# Reading a strand-and-loop surface, one change at a time

The binder covers a face of its target where several β-strands meet flexible loops. Exposed aromatic rings sit there beside polar side chains and open backbone. The target is a DUF4178 domain-containing protein from unclassified Nocardioides, and the binder is a 92-residue minibinder. All structures and effects here are computational predictions, judged at the modelled interface, not laboratory measurements.

Target sequence: MWTFRSSSPDEETRIVTTVTDRSRVVQGVRCVVVHDVESTLDGEVLEDTWDWYAQDVDGNVWYFGEDTTAYEDGTSSKEGSWETGVDGAQAGIVMPADPQPGDEYAQEFYAGEAEDRGQVLRVDGRHPQVPATYGALVVTRDTTPLEPKLVERKYYARGVGVVHEETVRGGRESVRLVSVRPNSST

Starting binder: MESFSPSIKVIRAAEKLREAKRELEELMRKYGLSKENLAVASGVSPSGEPVNLLFANFPEEGQIISVVPEDPDDPELKRELEELKREIAARR

Computed backbone of the complex, before any changes:
């Protein structure tokens, strides 16, 4: 279970990510279900997402879809939800097994709805707000043609996952890992 | 070829289905798998092109065996892909 703090000029939120022991079959592929809840610091749920991933034998992580519910002003929206094989939606690589600088990949494709792309920038990265005890970081550049002025960076530590995210163009949001609790064996 | 990461090479291996078919058969024999453990899913290549993802479902994880263009130019590859899709669809 990963706990993050997200900060922007207007708001601070908490994100809790849990790798569940559930599975979902998507186009015949058995996927792991990951639960991601963003809330205000007072505990009001802002977004509740169930993600589906499958890891291949080489260790690549494939993204098969998500069921997202966003809450605002007493209403909710499923916008951004997609599933591989539904309405032409397609799975992509969200993290290569052996990332190398210059690797480019499509993380998802559902036309007009989900078109995130990644590019590995470095595999020996550092970040001032990430303790050096995490070791060398894989740094990615994350973009989407749906929001062409938005550029984000993600920082990954081996054996942990995402430890930091930040908007480097088109916004001022940052996300940092606060704590990790070991998952029970499943 | 040696400049590509292993993951990217796996994705591009779909262009050589005959090699991927032999690797698939060897893996299936090694792990005692049958065609009931195979899946074909809709994927997107690094360049943004639609592809078929041939998966072998292992108990703990999914596995991509081969990435094949949606409409391959090679007639033999096209026949083999369509036959595999029919066989998978016939399983319930």
């Amino acid at each position: 279970m990963w706990t993050f703090r997200s900060s922007s000029p207007d708001e601070e939120t908490r994100i809790v990510t849990t790798v569940t022991d559930r599975s979902r079959v998507v186009q015949g592929v058995r996927c792991v279900v990951v639960h991601d809840v963003e809330s205000t610091l007072d505990g009001e749920v802002l977004e509740d997402t169930w993600d589906w991933y499958a890891q291949d034998v080489d260790g690549n992580v494939w993204y098969f879809g998500e069921d997202t519910t966003a809450y605002e002003d007493g209403t909710s929206s499923k916008e951004g939800s997609w599933e591989t094989g539904v309405d032409g939606a397609q799975a992509g690589i969200v993290m290569p097994a052996d990332p190398q600088p210059g690797d480019e990949y499509a993380q998802e494709f559902y036309a007009g709805e989900a078109e995130d792309r990644g590019q590995v920038l470095r595999v020996d990265g550092r970040h001032p707000q990430v303790p050096a005890t995490y070791g060398a970081l894989v740094v990615t550049r994350d973009t989407t043609p749906l929001e062409p002025k938005l550029v984000e960076r993600k920082y990954y530590a081996r054996g942990v996952g995402v430890v930091h995210e930040e908007t480097v163009r088109g916004g001022r949001e940052s996300v940092r890992l606060v704590s990790v609790r070991p998952n029970s064996s499943t | 070829m040696e400049s590509f990461s292993p993951s990217i090479k796996v994705i591009r291996a779909a262009e050589k289905l005959r090699e991927a078919k032999r690797e698939l058969e060897e893996l299936m024999r090694k792990y005692g798998l049958s065609k009931e453990n195979l899946a074909v899913a809709s994927g997107v290549s690094p360049s943004g092109e639609p592809v078929n993802l041939l998966f072998a479902n292992f108990p703990e994880e999914g596995q991509i065996i081969s990435v094949v263009p949606e409409d391959p130019d090679d007639p033999e590859l096209k026949r083999e892909l369509e036959e595999l899709k029919r066989e998978i669809a016939a399983r319930r």

In the starting model, binder strand 1 (Ala39 to Val44) runs along target Gln27, Gly28, Gln90 and Ala91. Leu53 and Phe55 on strand 2 and Ile64 on strand 3 cover target Trp62, Phe64, Val29 and Asp56. This design is the first baseline.

## Ser42Asp and Glu61Gly

Binder Ser42, on strand 1, hydrogen-bonds to target Gln27 and pairs backbone to backbone with target Ala91. Glu61, on strand 3, has no steady contact. What do Ser42Asp and Glu61Gly do together?

The predicted effect is positive, and this candidate becomes the baseline. Asp42 keeps every hydrogen bond and adds packing against Gln27, while Gly61 only grazes target Arg30. A charged, slightly larger side chain probably suits polar Gln27, though the two changes are not separated.

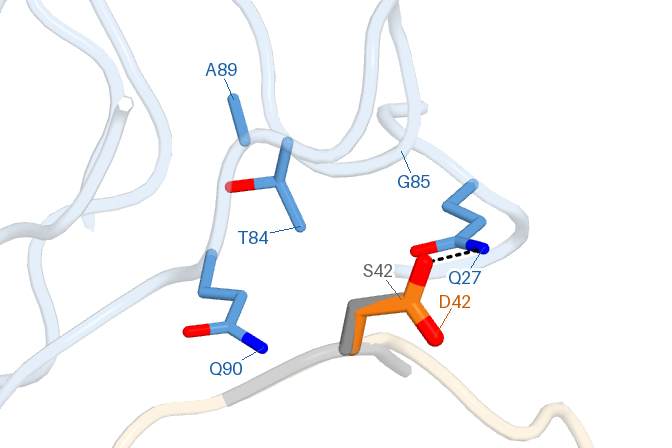
Ser42Asp with the old side chain in gray, the new one in orange and target residues, including Gln27 and Gln90, in blue. Here and below, any dashes link polar atoms that lie close in one sampled model; only those that persist from model to model count as bonds in the text.

## Ala41Met and Arg92His

Ala41, on strand 1, packs on target Gln27; Arg92, at the chain's end, lightly touches target Gly28. Does a long, flexible side chain at 41 work, alongside Arg92His?

The pair is expected to hurt badly, so the baseline stays. The model no longer settles on a trustworthy placement, and no new contacts can be read. Methionine's extra bulk may not fit where alanine did, but Arg92His could contribute.

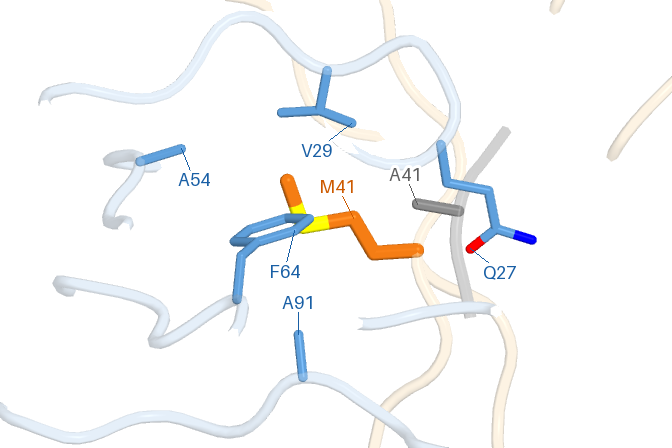
Ala41Met, laid onto the earlier design's pose, near target Gln27, Val29 and Phe64.

## Ala41Ser and Gly43Ser

If bulk matters at 41, what about small serine, combined with Gly43Ser two residues along, where glycine brushes target Gln90 and Ala91?

The modelled interaction gets far weaker, and the baseline is kept. Again the binder has no reliable docking position. Both changes add a polar hydroxyl to a closely packed strand, a possible cause that this pair cannot pin to either residue.

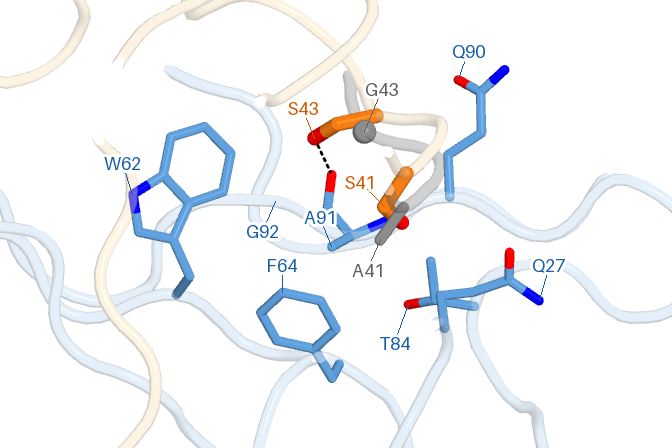
Ala41Ser and Gly43Ser near target Gln27, Gln90 and Ala91.

## Glu60Gly and Ser66Leu

Neither Glu60, in a loop, nor Ser66, on strand 3, steadily touches the target. Can Glu60Gly and Ser66Leu matter?

They are computed to be favorable, and both join the baseline. Neither new residue gains a steady contact, so the interface does not explain the improvement.

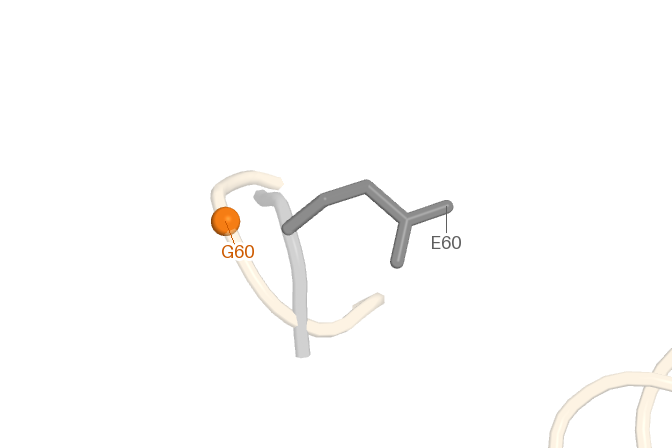
Glu60Gly, with no target residue close enough to be drawn.

## Glu2Phe and Leu53Asn

In the current baseline, Leu53 on strand 2 packs on target Trp62 and Phe64, while Glu2, in the leading loop, touches nothing steadily. How does Leu53Asn fare, paired with Glu2Phe?

The predicted effect is strongly negative; the baseline holds. Asn53 keeps Trp62 but loses Phe64, and Phe2 finds no contact. The pose shifts, costing binder Ile64 a backbone pairing with target Gln55. A polar amide is likely a poor match for two aromatic rings.

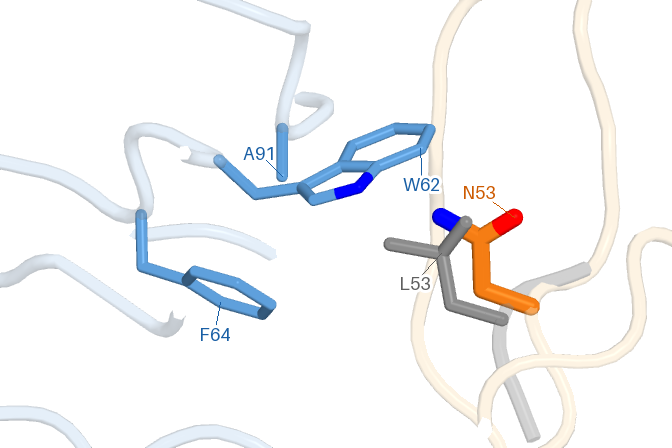
Leu53Asn near target Trp62, Phe64 and Ala91.

## Val40Ser and Leu53Asp

Now position 53 receives a charge through Leu53Asp, while Val40Ser alters a strand 1 residue that grazes target Gln27. Is this pair tolerated?

It is computed to be highly unfavorable and is not carried forward. No dependable pose remains. Placing a negative charge against Trp62 and Phe64 probably costs more than it returns, although Val40Ser may share the blame.

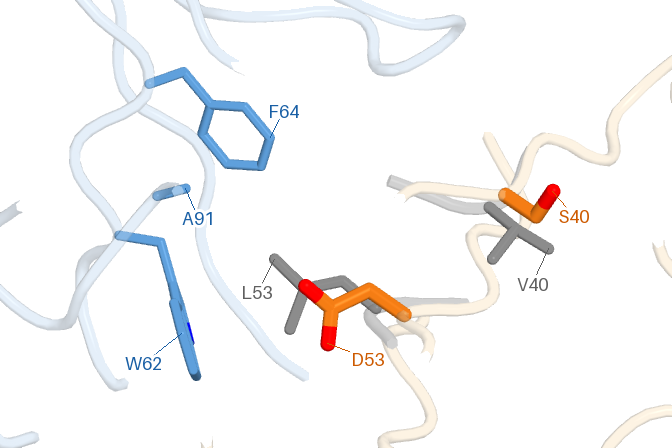
Leu53Asp and Val40Ser, laid onto the earlier design's pose, near target Trp62, Phe64 and Ala91.

## Phe55Arg and Ile64Phe

Binder Phe55, on strand 2, packs on target Val29 and Arg30. Binder Ile64, on strand 3, packs on target Asp56, Trp62 and Phe64 and pairs its backbone with Gln55 and Val57. What follows from Phe55Arg with Ile64Phe?

The modelled interaction gets weaker, and the baseline is unchanged. Arg55 retains only Val29; Phe64 of the binder retains only Val57. Binder Gln63 gains contacts with Arg30 as the pose shifts, but they do not compensate. Arginine's positive charge probably sits poorly near Arg30.

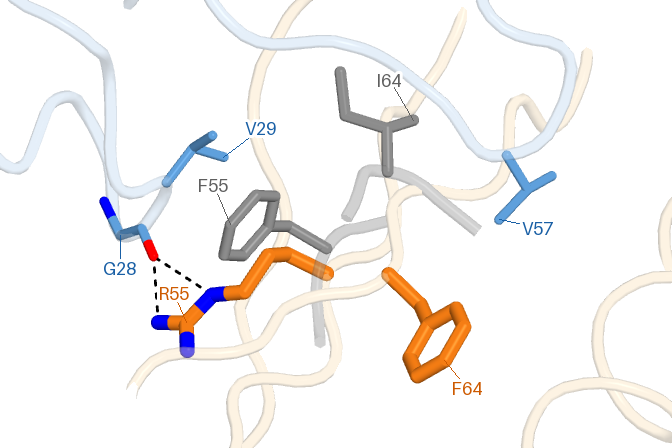
Ile64Phe and Phe55Arg, with the old binder laid onto the new pose, near target Gly28, Val29 and Val57.

## Val10Phe and Ile64Val

Would a gentler change at 64 do better? Ile64Val trims a single carbon, and Val10Phe enlarges a loop residue without steady target contact.

This candidate is expected to hurt, so the baseline remains. Val64 still packs on Asp56 and Trp62 but loses Phe64 and the pairing with Gln55. Elsewhere, contacts are both gained and lost. The shorter side chain plausibly covers less of the aromatic surface, while Phe10 still touches nothing steadily.

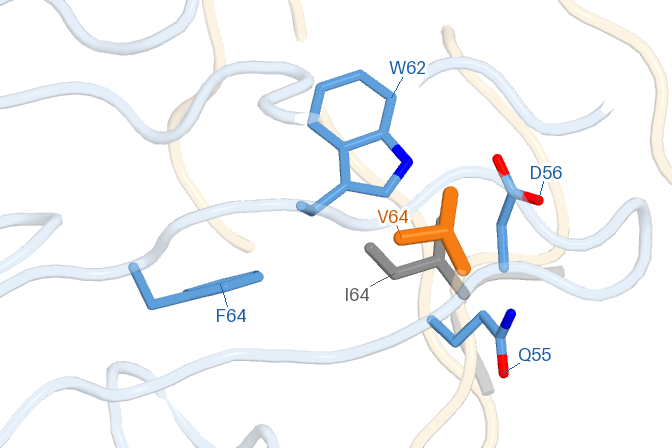
Ile64Val near target Gln55, Asp56, Trp62 and Phe64.

## Phe55His and Ile64Val

Ile64Val returns, this time with Phe55His, which keeps a ring but makes it smaller and more polar. Does the new partner alter the result?

The predicted effect is strongly negative, and the baseline stands. His55 keeps Val29 but loses Arg30, while Val64 is left packing only on Val57. The drop is larger than in the previous pairing, which hints that histidine adds harm, but the partners differ and the cause stays uncertain.

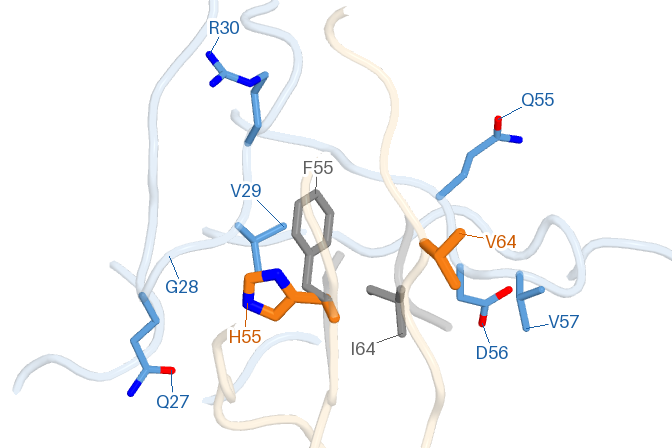
Ile64Val and Phe55His near target Val29, Arg30, Asp56 and Val57.

## Leu53Ser and Asn57Thr

Asn57, near the end of strand 2, lightly touches target Gly28 and Arg30. What happens when Leu53Ser is joined by Asn57Thr?

Computed binding becomes much weaker; neither change is kept. The binder takes up a different pose, where Ser53 hydrogen-bonds to the backbone of Gly28 and Thr57 grazes Trp62, Gln90 and Ala91. One hydrogen bond probably cannot replace leucine's nonpolar packing on Trp62 and Phe64.

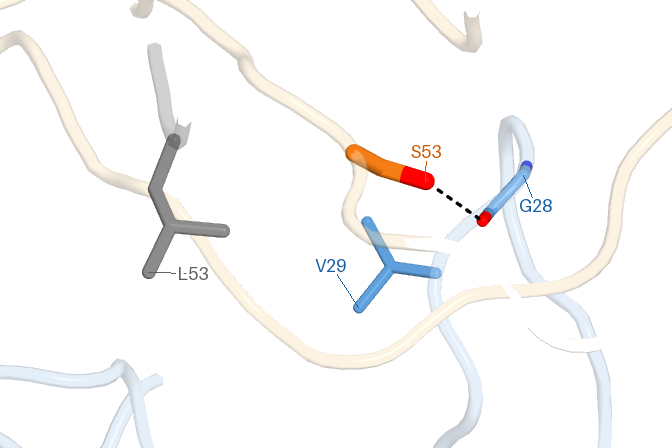
Leu53Ser, with the old binder laid onto the new pose, near target Gly28 and Val29.

## Ala41Val and Leu53His

Can Ala41Val, a modest enlargement, work beside Leu53His, which brings a ring to the aromatic patch?

The pair is computed to be unfavorable, and the baseline persists. Val41 trades Gln27 for Phe64, while His53 keeps Trp62 but loses Phe64. New packing appears at Val44 and Phe55, yet binder Ile64 loses both backbone pairings. The shifted strand pairing may outweigh the added packing.

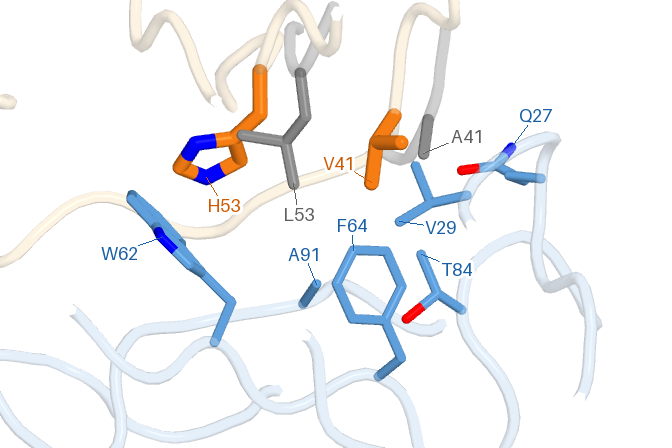
Ala41Val and Leu53His near target Gln27, Val29, Trp62 and Phe64.

## Lys9Gly and Ala41Leu

Lys9, in the first loop, lightly touches target Asp58. How do Lys9Gly and Ala41Leu perform together?

They are expected to hurt severely, leaving the baseline in place. The model offers no position to trust. Leucine's bulk at 41 is one plausible cause; losing lysine's positive charge near Asp58 is another.

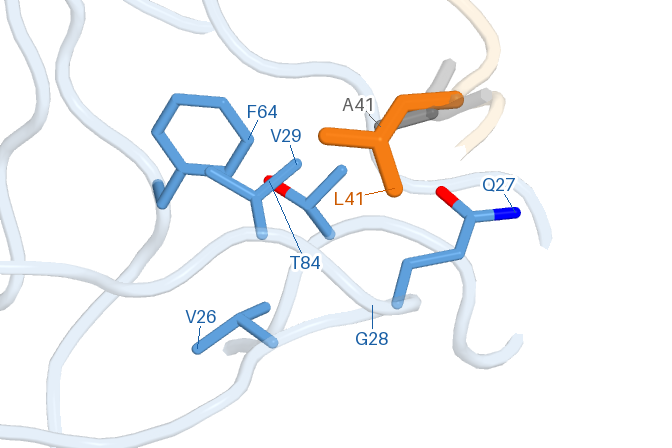
Ala41Leu, laid onto the earlier design's pose, near target Gln27, Gly28, Val29 and Phe64.

## Pro6Gln and Leu53Phe

Position 53 has yet to be offered a large, fully nonpolar ring. Does Leu53Phe suit Trp62 and Phe64, with Pro6Gln changing a loop residue that lacks steady contact?

The modelled interaction gets much weaker, so the baseline continues. No credible pose emerges. Being greasy is apparently not enough here; phenylalanine may be too large, though Pro6Gln is not ruled out.

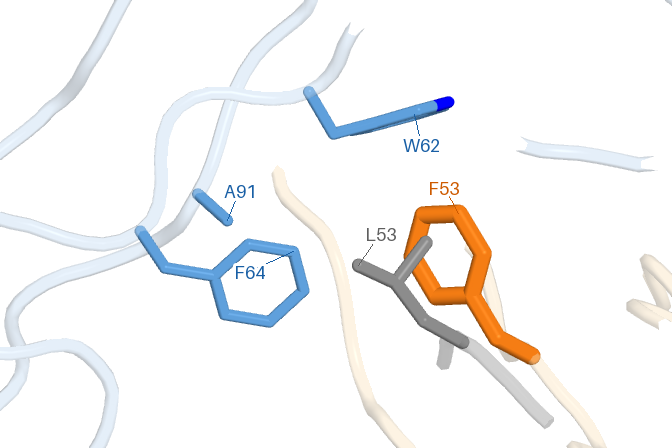
Leu53Phe, laid onto the earlier design's pose, near target Trp62, Phe64 and Ala91.

## Asn57Val and Ile64Met

What if Asn57 loses its polarity through Asn57Val, while Ile64Met swaps a branched side chain for a flexible one?

The predicted effect is strongly negative, and the baseline is retained. Val57 of the binder loses its light contacts, and Met64 packs only on target Val57. The pose shifts, and Asp42 also loses its packing on Gln27. Methionine's flexibility may make it a weaker filler than isoleucine.

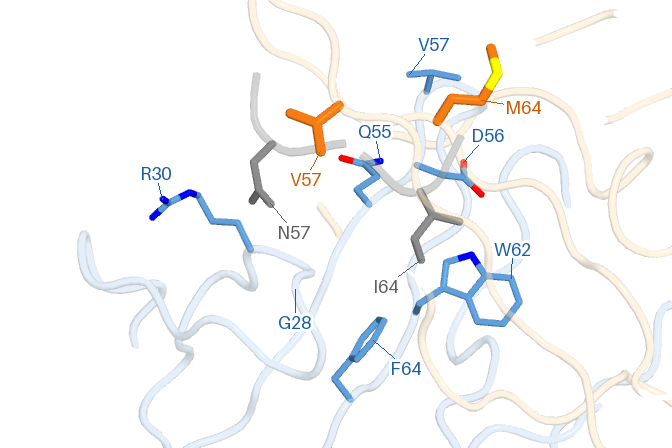
Ile64Met and Asn57Val near target Arg30, Asp56, Trp62 and Phe64.

## Ala39Leu and Asn57Tyr

Ala39, at the start of strand 1, packs on target Gly28, close to where Asn57 also touches. Is there room for both Ala39Leu and Asn57Tyr?

Together they are computed to be highly unfavorable, and the baseline keeps its place. The predicted docking is lost. Two much larger side chains near Gly28 probably crowd the contact, without showing which matters more.

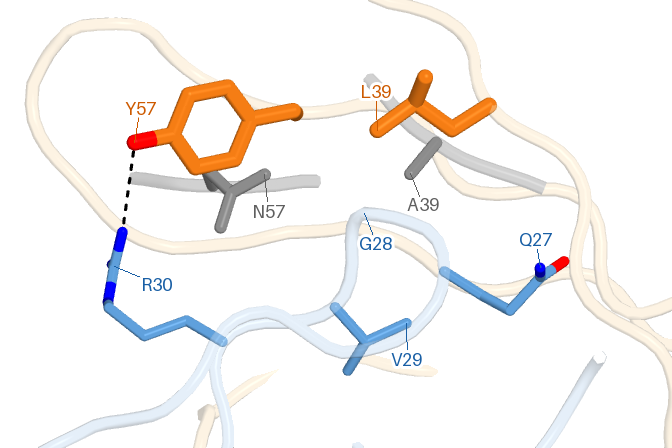
Asn57Tyr and Ala39Leu near target Gln27, Gly28, Val29 and Arg30.

## Val40Glu and Asp42Glu

Asp42 now makes hydrogen bonds and packing contacts with Gln27. Does the same charge on a longer arm, Asp42Glu, serve as well when Val40Glu is added?

This candidate is expected to hurt greatly and is set aside. The pose becomes unreliable. Asp42Glu adds length and Val40Glu adds a new charge; either could disturb the strand.

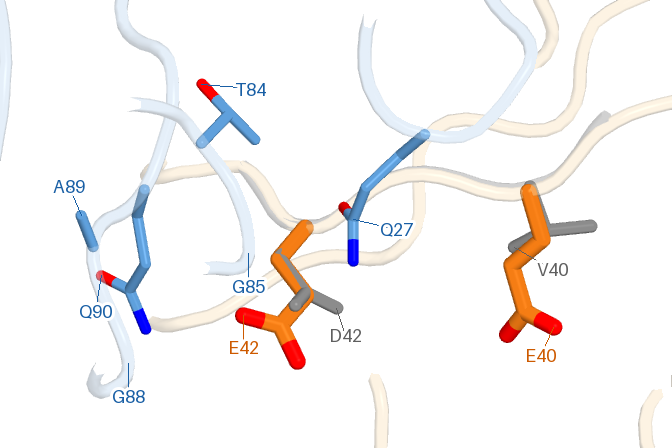
Asp42Glu and Val40Glu near target Gln27, Gly85, Ala89 and Gln90.

## Met28Leu and Arg29Ala

Both residues lie on helix 1, away from the target. Can Met28Leu and Arg29Ala influence the predicted interface?

The predicted effect is positive, and both changes enter the baseline. Neither residue gains a steady contact; Leu53 even loses Phe64, and Val67 loses Trp62. The contacts therefore do not account for the gain.

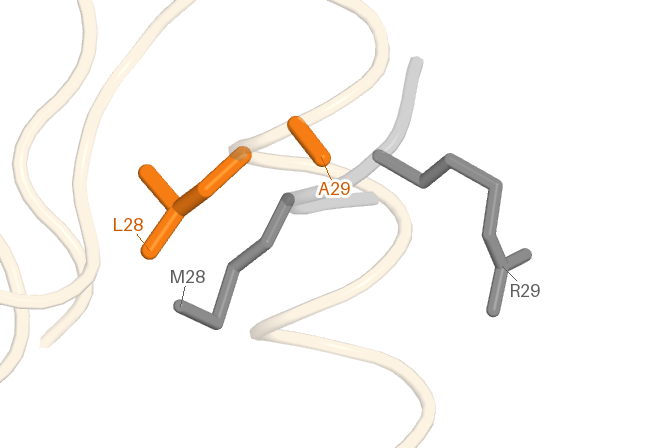
Met28Leu and Arg29Ala, with no target residue close enough to be drawn.

## The best candidate

This last baseline is the best overall, and is predicted to be far better than the start. It carries Ser42Asp, Glu61Gly, Glu60Gly, Ser66Leu, Met28Leu and Arg29Ala.

Final binder: MESFSPSIKVIRAAEKLREAKRELEELLAKYGLSKENLAVADGVSPSGEPVNLLFANFPGGGQIILVVPEDPDDPELKRELEELKREIAARR

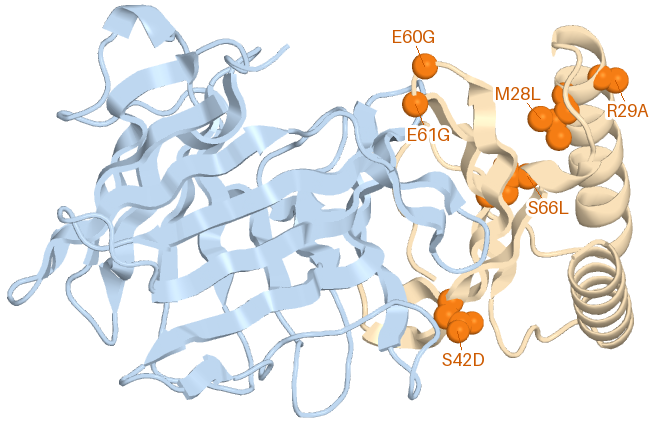
The whole final complex, with the target in pale blue, the binder in pale orange and the side chains that differ from the start as orange spheres.

## What this target wants from a binder

The predictions favor a closely fitted strand 1. Small Ala39 and Ala41 sit against Gly28 and Gln27, and Asp42 holds Gln27 and Ala91. At 41, serine, valine, leucine and methionine all accompany losses, so small size alone is not sufficient. Val44 packs on Gln90, Ala106 and Phe109, while Pro46 packs on Tyr105 and bonds through its backbone to Arg117; neither was varied.

On strand 2, leucine is favored at 53 against Trp62: polar, charged and larger aromatic replacements all fare worse. Phenylalanine is favored at 55 over arginine or histidine, and asparagine at 57 over threonine, valine or tyrosine. On strand 3, isoleucine at 64 does better than valine, methionine or phenylalanine.

Avoid bulk beside Gly28, and polar or charged groups facing Trp62 and Phe64. These lessons stay tentative, because every change was tested alongside another. Changes away from the interface can also help in the predictions, for reasons the contacts do not reveal. Whether any candidate truly binds remains unknown.